Let's begin with the starting design, a 64-residue minibinder, and how it sat against its target, the flagella synthesis protein FlgN from Colwelliaceae.

The target: MTTEFDGQQALDQQLQQLQQLLLILEQEKEILIKSDPEQLTSIGLVKDEILLAIQSLDKQIEQSVQFRQGKAQGLYDNALAQIEQCLLQCKDQNTVNGKIIQQSQLAVERMKTSLLQSHNKSSLTYDNKGKTSGGLSSLDVKA

The starting binder: MTAKEFLELFERLYRESPYKALIIVGFYNFFLKIKDEWKEKDPETYEKIVKALLKAFDENILNI

Predicted complex (target, then binder):
């Protein structure tokens, strides 16, 4: 007896994967706030793994003719509603996490400027042996 | 933690992590607290750390 694609079982699995993703995104937020470097790397790998699993299952569901036929008959409306609600929670949490990451990128820009100013003062003083009038950067003189 | 241990850990986690900006921020903030000690006691590694941070800054500014 052939075992065909079970649309309800696939959607139940997809909901479970999205619930796992939501927990991972909540953990990611806490790790982003703590800025623990090893936990950042670890949670990133865990998140990537579940995202690949979700993508794989979503593709299998989209390719099923039997799923599309059942969906058109309304057989999956309740399961799809639960999935949509969980996906919206994931999107909301990911937006929060993305803003935290963006704040860190803006901080990197300021940190570069600060470090260059401190370090360039040291380098300018050290390398000013050939010739300059007034301590100008050697790159500016050669331009 | 020594300057050599810091540099090795930074370069490994920076390479491996998808959260590169947060790695940079965390390590730079720690570096600011200890940099004067390392500059005096291990100036060669101190300069390597500055170069590594500057390279990482450059690689991450253009992503926003």
């Amino acid at each position: 007896m052939t075992t065909e694609f079970d649309g309800q079982q696939a959607l139940d699995q997809q909901l479970q994967q999205l619930q796992q993703l939501l927990l991972i995104l909540e953990q990611e937020k806490e790790i982003l706030i703590k800025s623990d470097p090893e936990q950042l790397t670890s949670i990133g790998l865990v998140k990537d793994e579940i995202l690949l699993a979700i993508q794989s299952l979503d593709k299998q569901i989209e390719q099923s003719v039997q799923f599309r036929q059942g969906k058109a008959q309304g057989l999956y409306d309740n399961a799809l509603a639960q999935i949509e609600q969980c996906l919206l929670q994931c999107k909301d949490q990911n937006t929060v996490n993305g803003k935290i990451i963006q704040q860190s990128q803006l901080a990197v820009e300021r940190m570069k400027t600060s470090l260059l100013q401190s370090h360039n003062k040291s380098s300018l003083t050290y390398d000013n042996k050939g010739k300059t009038s007034g301590g100008l950067s050697s790159l500016d003189v050669k331009a | 933690m020594t300057a050599k241990e810091f540099l090795e850990l930074f370069e490994r986690l920076y390479r491996e992590s998808p959260y590169k900006a947060l790695i940079i921020v965390g390590f730079y903030n720690f570096f600011l607290k200890i940099k004067d000690e390392w500059k005096e006691k291990d100036p060669e590694t101190y300069e390597k750390i500055v170069k590594a941070l500057l390279k990482a800054f450059d690689e991450n500014i253009l992503n926003i």

Every structure and outcome here is a prediction, with no experimental measurement behind it.

The binder's first helix lay against target Pro37 and Glu38, and the following loop reached target Glu28. Its second helix ran from target Leu32 to Leu115, and its third met target Lys112, Leu115 and His119. Each round mutated the best design so far, which I'll call the template.

## Round 1: Tyr28, Val50, Leu54

Were the binder to take on glycine in place of Tyr28, threonine in place of Val50 and asparagine in place of Leu54, the predicted result would be weaker binding. All three originals touched target Leu115. The variant could not be placed reliably, so lost hydrophobic cover is only a plausible explanation.

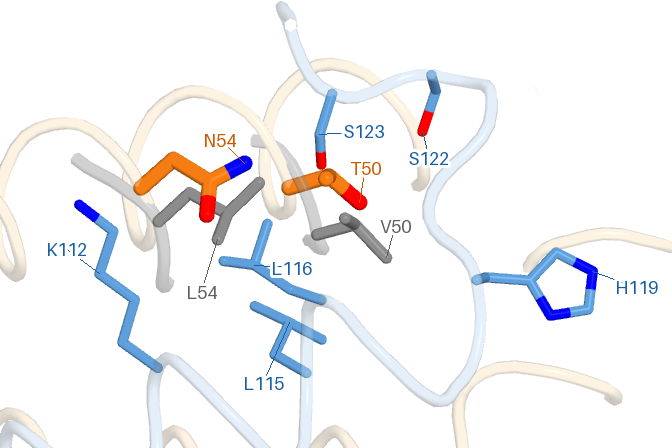
Asparagine in place of Leu54 and threonine in place of Val50, with old side chains gray, new ones orange, and target residues, including Leu115 and His119, blue. In every panel, a dashed line is a polar contact in that particular model; only those that persist from model to model count as bonds in the text.

## Round 2: Ala21, Val50, Leu53

When glutamate in place of Ala21, tyrosine in place of Val50 and lysine in place of Leu53 were modeled, the complex was destabilized. Ala21 had faced target Ser104 and Gln105, and the other two target Leu115. No dependable pose emerged, and we cannot blame any one mutation.

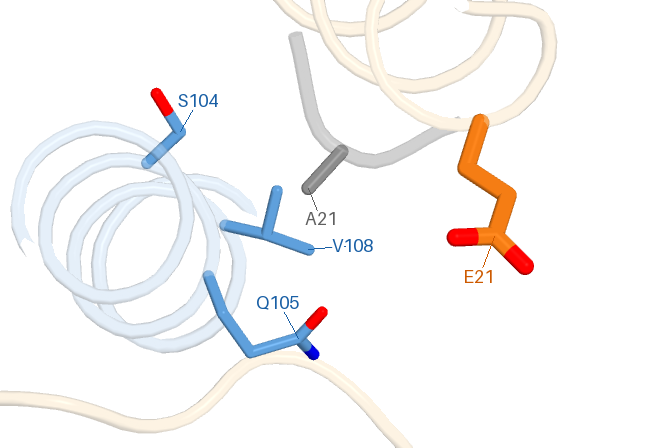
Glutamate in place of Ala21, laid onto the earlier design's pose, near target Ser104 and Gln105.

## Round 3: Asn60

With tryptophan in place of Asn60, predicted binding was weaker than the template's. The asparagine had only grazed target Gln105, and the variant's placement was uncertain, so the contacts don't explain this.

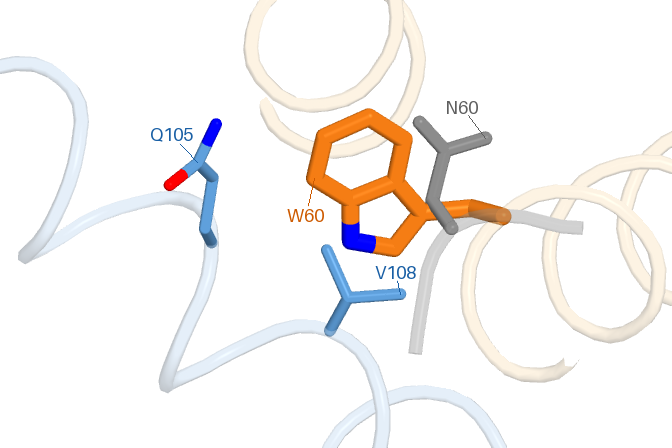
Tryptophan in place of Asn60, near target Gln105 and Val108.

## Round 4: Phe57

Giving the binder methionine in place of Phe57 improved predicted binding. Both side chains reached from the third helix to target Val108, Met111, Lys112 and Leu115. Perhaps flexible methionine fitted that patch better than a rigid ring. This became the template.

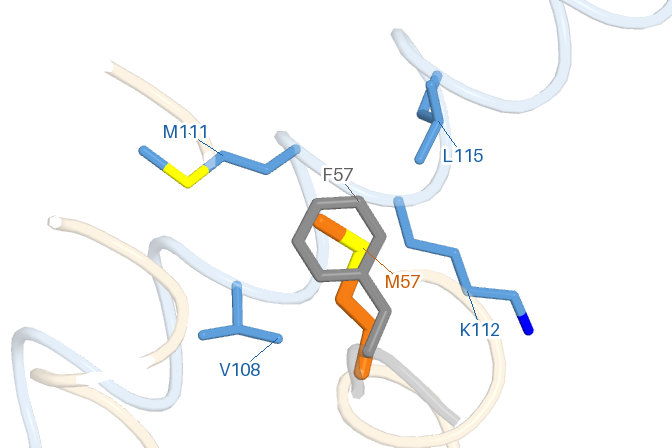
Methionine in place of Phe57, among target Val108, Met111, Lys112 and Leu115.

## Round 5: Tyr19, Phe27, Leu54

When tryptophan in place of Tyr19, tyrosine in place of Phe27 and phenylalanine in place of Leu54 were modeled, the complex was greatly destabilized. The originals had met target Glu28, Pro37 and Leu115, respectively. Each replacement was larger, suggesting crowding, though no trustworthy pose was available to check.

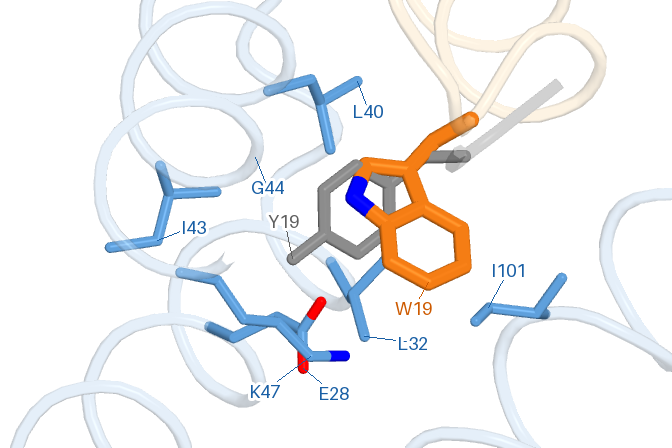
Tryptophan in place of Tyr19, near target Glu28, Leu32 and Leu40.

## Round 6: Tyr19

In the variant with phenylalanine in place of Tyr19, the computed hold on the target was weaker. Tyrosine had hydrogen-bonded to target Glu28 while nestling among Leu32, Leu40, Ile43, Gly44 and Ile101. Phenylalanine kept only target Leu40, so the hydroxyl probably anchored the ring.

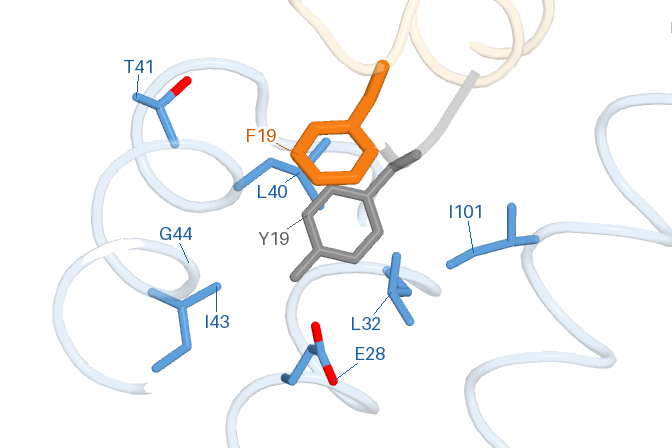
Phenylalanine in place of Tyr19, near target Glu28, Leu40 and Ile101.

## Round 7: Val50

Were the binder to carry asparagine in place of Val50, we would expect about the same binding. Valine had rested against target Leu115 and His119, whereas asparagine merely brushed Leu115. Those contacts apparently mattered little, and the template kept valine.

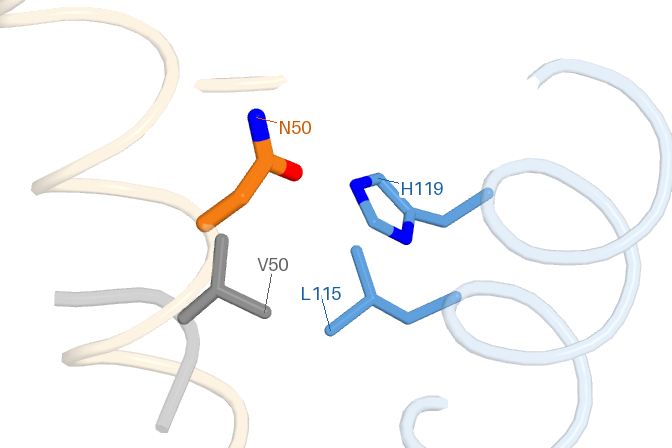
Asparagine in place of Val50, beside target Leu115 and His119.

## Round 8: Val25

Modeling tryptophan in place of Val25 destabilized the complex. Both touched target Met111, but other contacts shifted. Binder Ile24 traded target Val108 for Met111, and hydrogen bonds to target His119 and Ser122 vanished while another formed to Ser114. The bulky ring may have nudged the binder out of position.

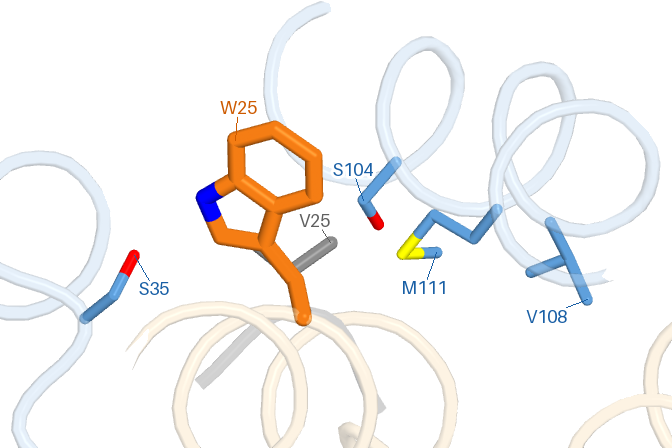
Tryptophan in place of Val25, near target Ser35, Val108 and Met111.

## Round 9: Ala21

With tyrosine in place of Ala21, predicted binding was far weaker than the template's. Alanine's methyl had sat against target Ser104 and Gln105, and the variant found no convincing pose. There was probably no room for a ring.

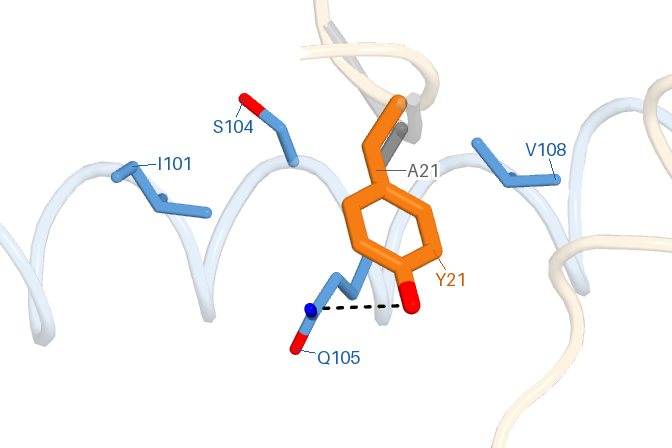
Tyrosine in place of Ala21, facing target Ser104 and Gln105.

## Round 10: Leu22

Putting asparagine in place of Leu22 brought a large improvement in predicted binding. Leucine had leaned from the second helix onto target Leu32, Ile101 and Ser104. Asparagine touched target Leu32 and Leu40, and hydrogen-bonded to Ser35, Ser104 and the Leu32 backbone. Its amide likely satisfied polar groups that leucine could only cover. This became the template.

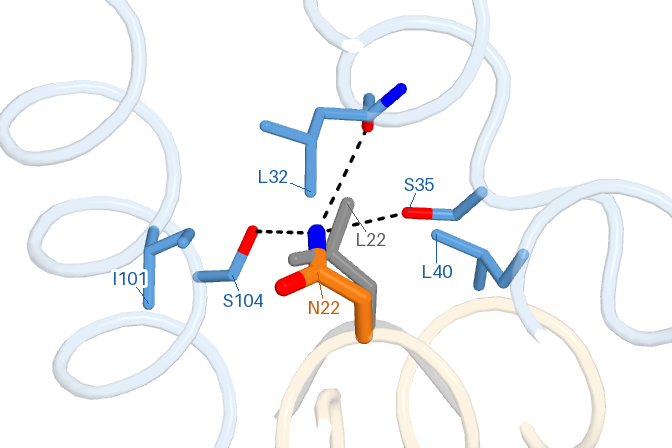
Asparagine in place of Leu22, among target Leu32, Ser35 and Ser104.

## Round 11: Tyr28

When valine in place of Tyr28 was modeled, the complex lost stability. Tyrosine had spanned target Met111 and Leu115, while valine reached only Met111. Binder Val50 also lost target Leu115, and new contacts elsewhere apparently did not compensate.

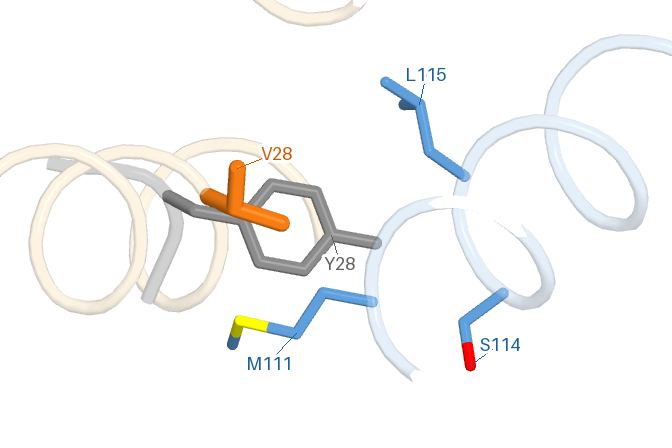
Valine in place of Tyr28, near target Met111 and Leu115.

## Round 12: Ala21, Asn22, Asn29

With serine in place of Ala21, leucine in place of Asn22 and aspartate in place of Asn29, computed binding was far weaker. Serine added a hydrogen bond to target Ser104, and binder position 29 still hardly met target Met111. Leucine gave up asparagine's hydrogen bonds, which round 10 suggests was the main cost.

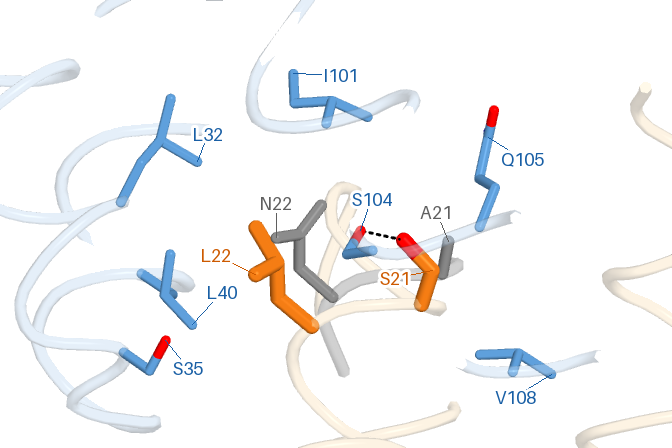
Leucine in place of Asn22 and serine in place of Ala21, near target Leu32, Ser35 and Ser104.

## Round 13: Ile24

Were the binder to take threonine in place of Ile24, the predicted result would be a loss in binding strength. Isoleucine had lain against target Val108, while threonine made no lasting contact, probably being too short and polar.

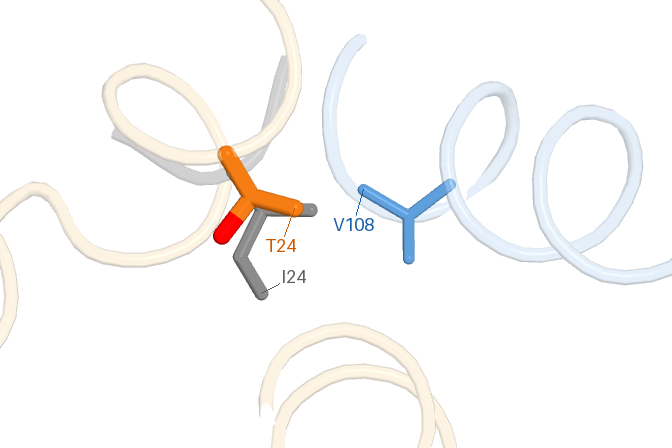
Threonine in place of Ile24, beside target Val108.

## Round 14: Val50

When isoleucine in place of Val50 was modeled, the complex was essentially unaffected. Both touched target Leu115 and His119, so the extra carbon seemed to add nothing. Valine stayed.

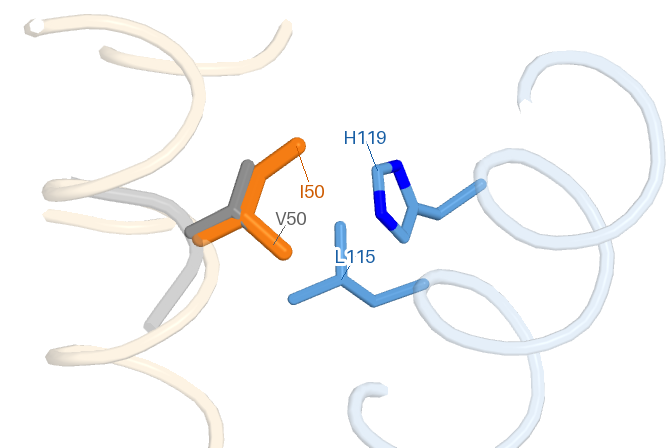
Isoleucine in place of Val50, beside target Leu115 and His119.

## Round 15: Glu16, Phe30, Ile64

With tryptophan in place of Glu16, arginine in place of Phe30 and glutamine in place of Ile64, predicted binding was stronger than the template's. None of the originals had steadily touched the target, nor did the tryptophan. Arginine formed salt bridges with target Asp36 and Glu38 and lay against Pro37, while glutamine met target Gln105. Charge pairing is an appealing explanation, but no variant isolated it. All three were carried forward.

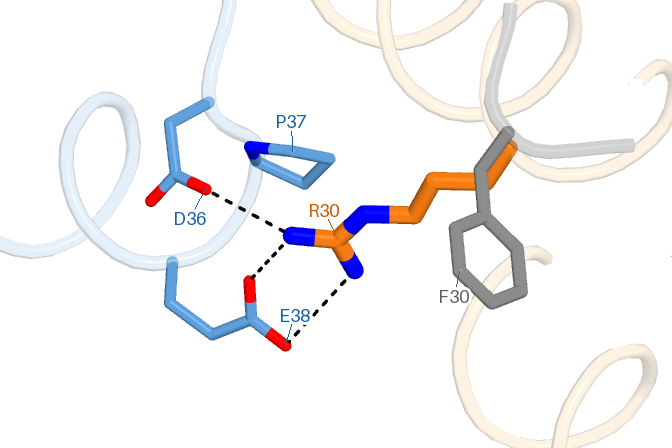
Arginine in place of Phe30, near target Asp36, Pro37 and Glu38.

## Round 16: Val25

Giving the binder isoleucine in place of Val25 left predicted binding about the same. It kept valine's contacts with target Ser35 and Met111 and added Ser104 and Val108, to no evident benefit. The template stood.

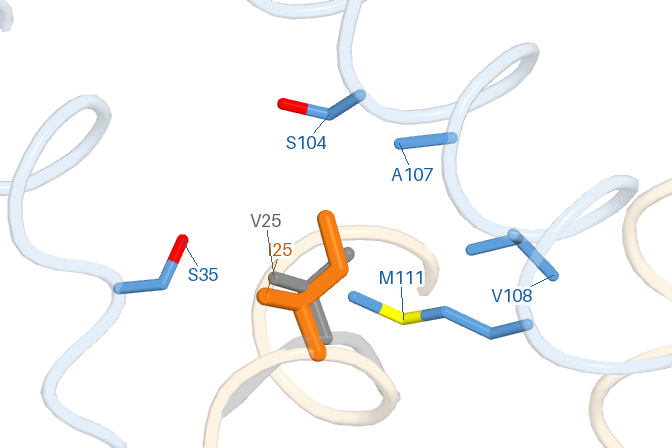
Isoleucine in place of Val25, among target Ser35, Ser104, Val108 and Met111.

## What FlgN wants from a binder

The best design came from round 15 and was predicted to bind far better than the start, with a confidently modeled interface. It carried the new residues Trp16, Asn22, Arg30, Met57 and Gln64.

Its sequence: MTAKEFLELFERLYRWSPYKANIIVGFYNRFLKIKDEWKEKDPETYEKIVKALLKAMDENILNQ

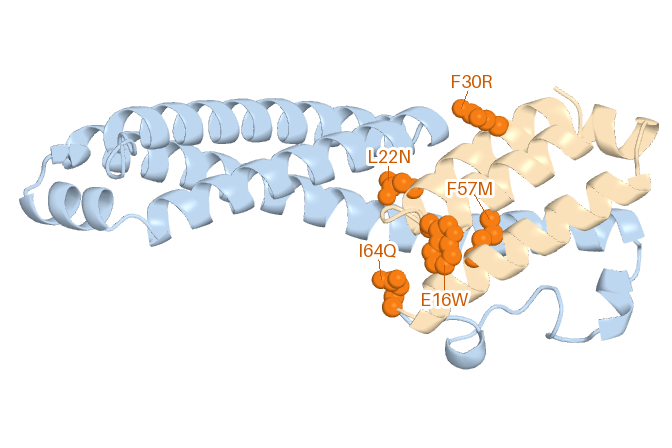
The whole final complex, with the target pale blue, the binder pale orange, and side chains that differ from the start as orange spheres.

So what should you take away? The predictions favored two polar anchors on the binder: asparagine at 22, bonding to target Ser35, Ser104 and the Leu32 backbone, and tyrosine at 19, bonding to target Glu28. Along the target's Val108, Met111 and Leu115, they favored hydrophobic cover from binder Ile24, Tyr28 and Met57. Binder Arg30, facing the acidic target Asp36 and Glu38, was favored only as part of a group.

Binder position 50 tolerated both asparagine and isoleucine. Elsewhere on the binder, the predictions argued for keeping 21 small and 25 moderate in size, and against tryptophan at 60, shorter side chains at 24 or 28, or stripping either anchor of its hydrogen bonds.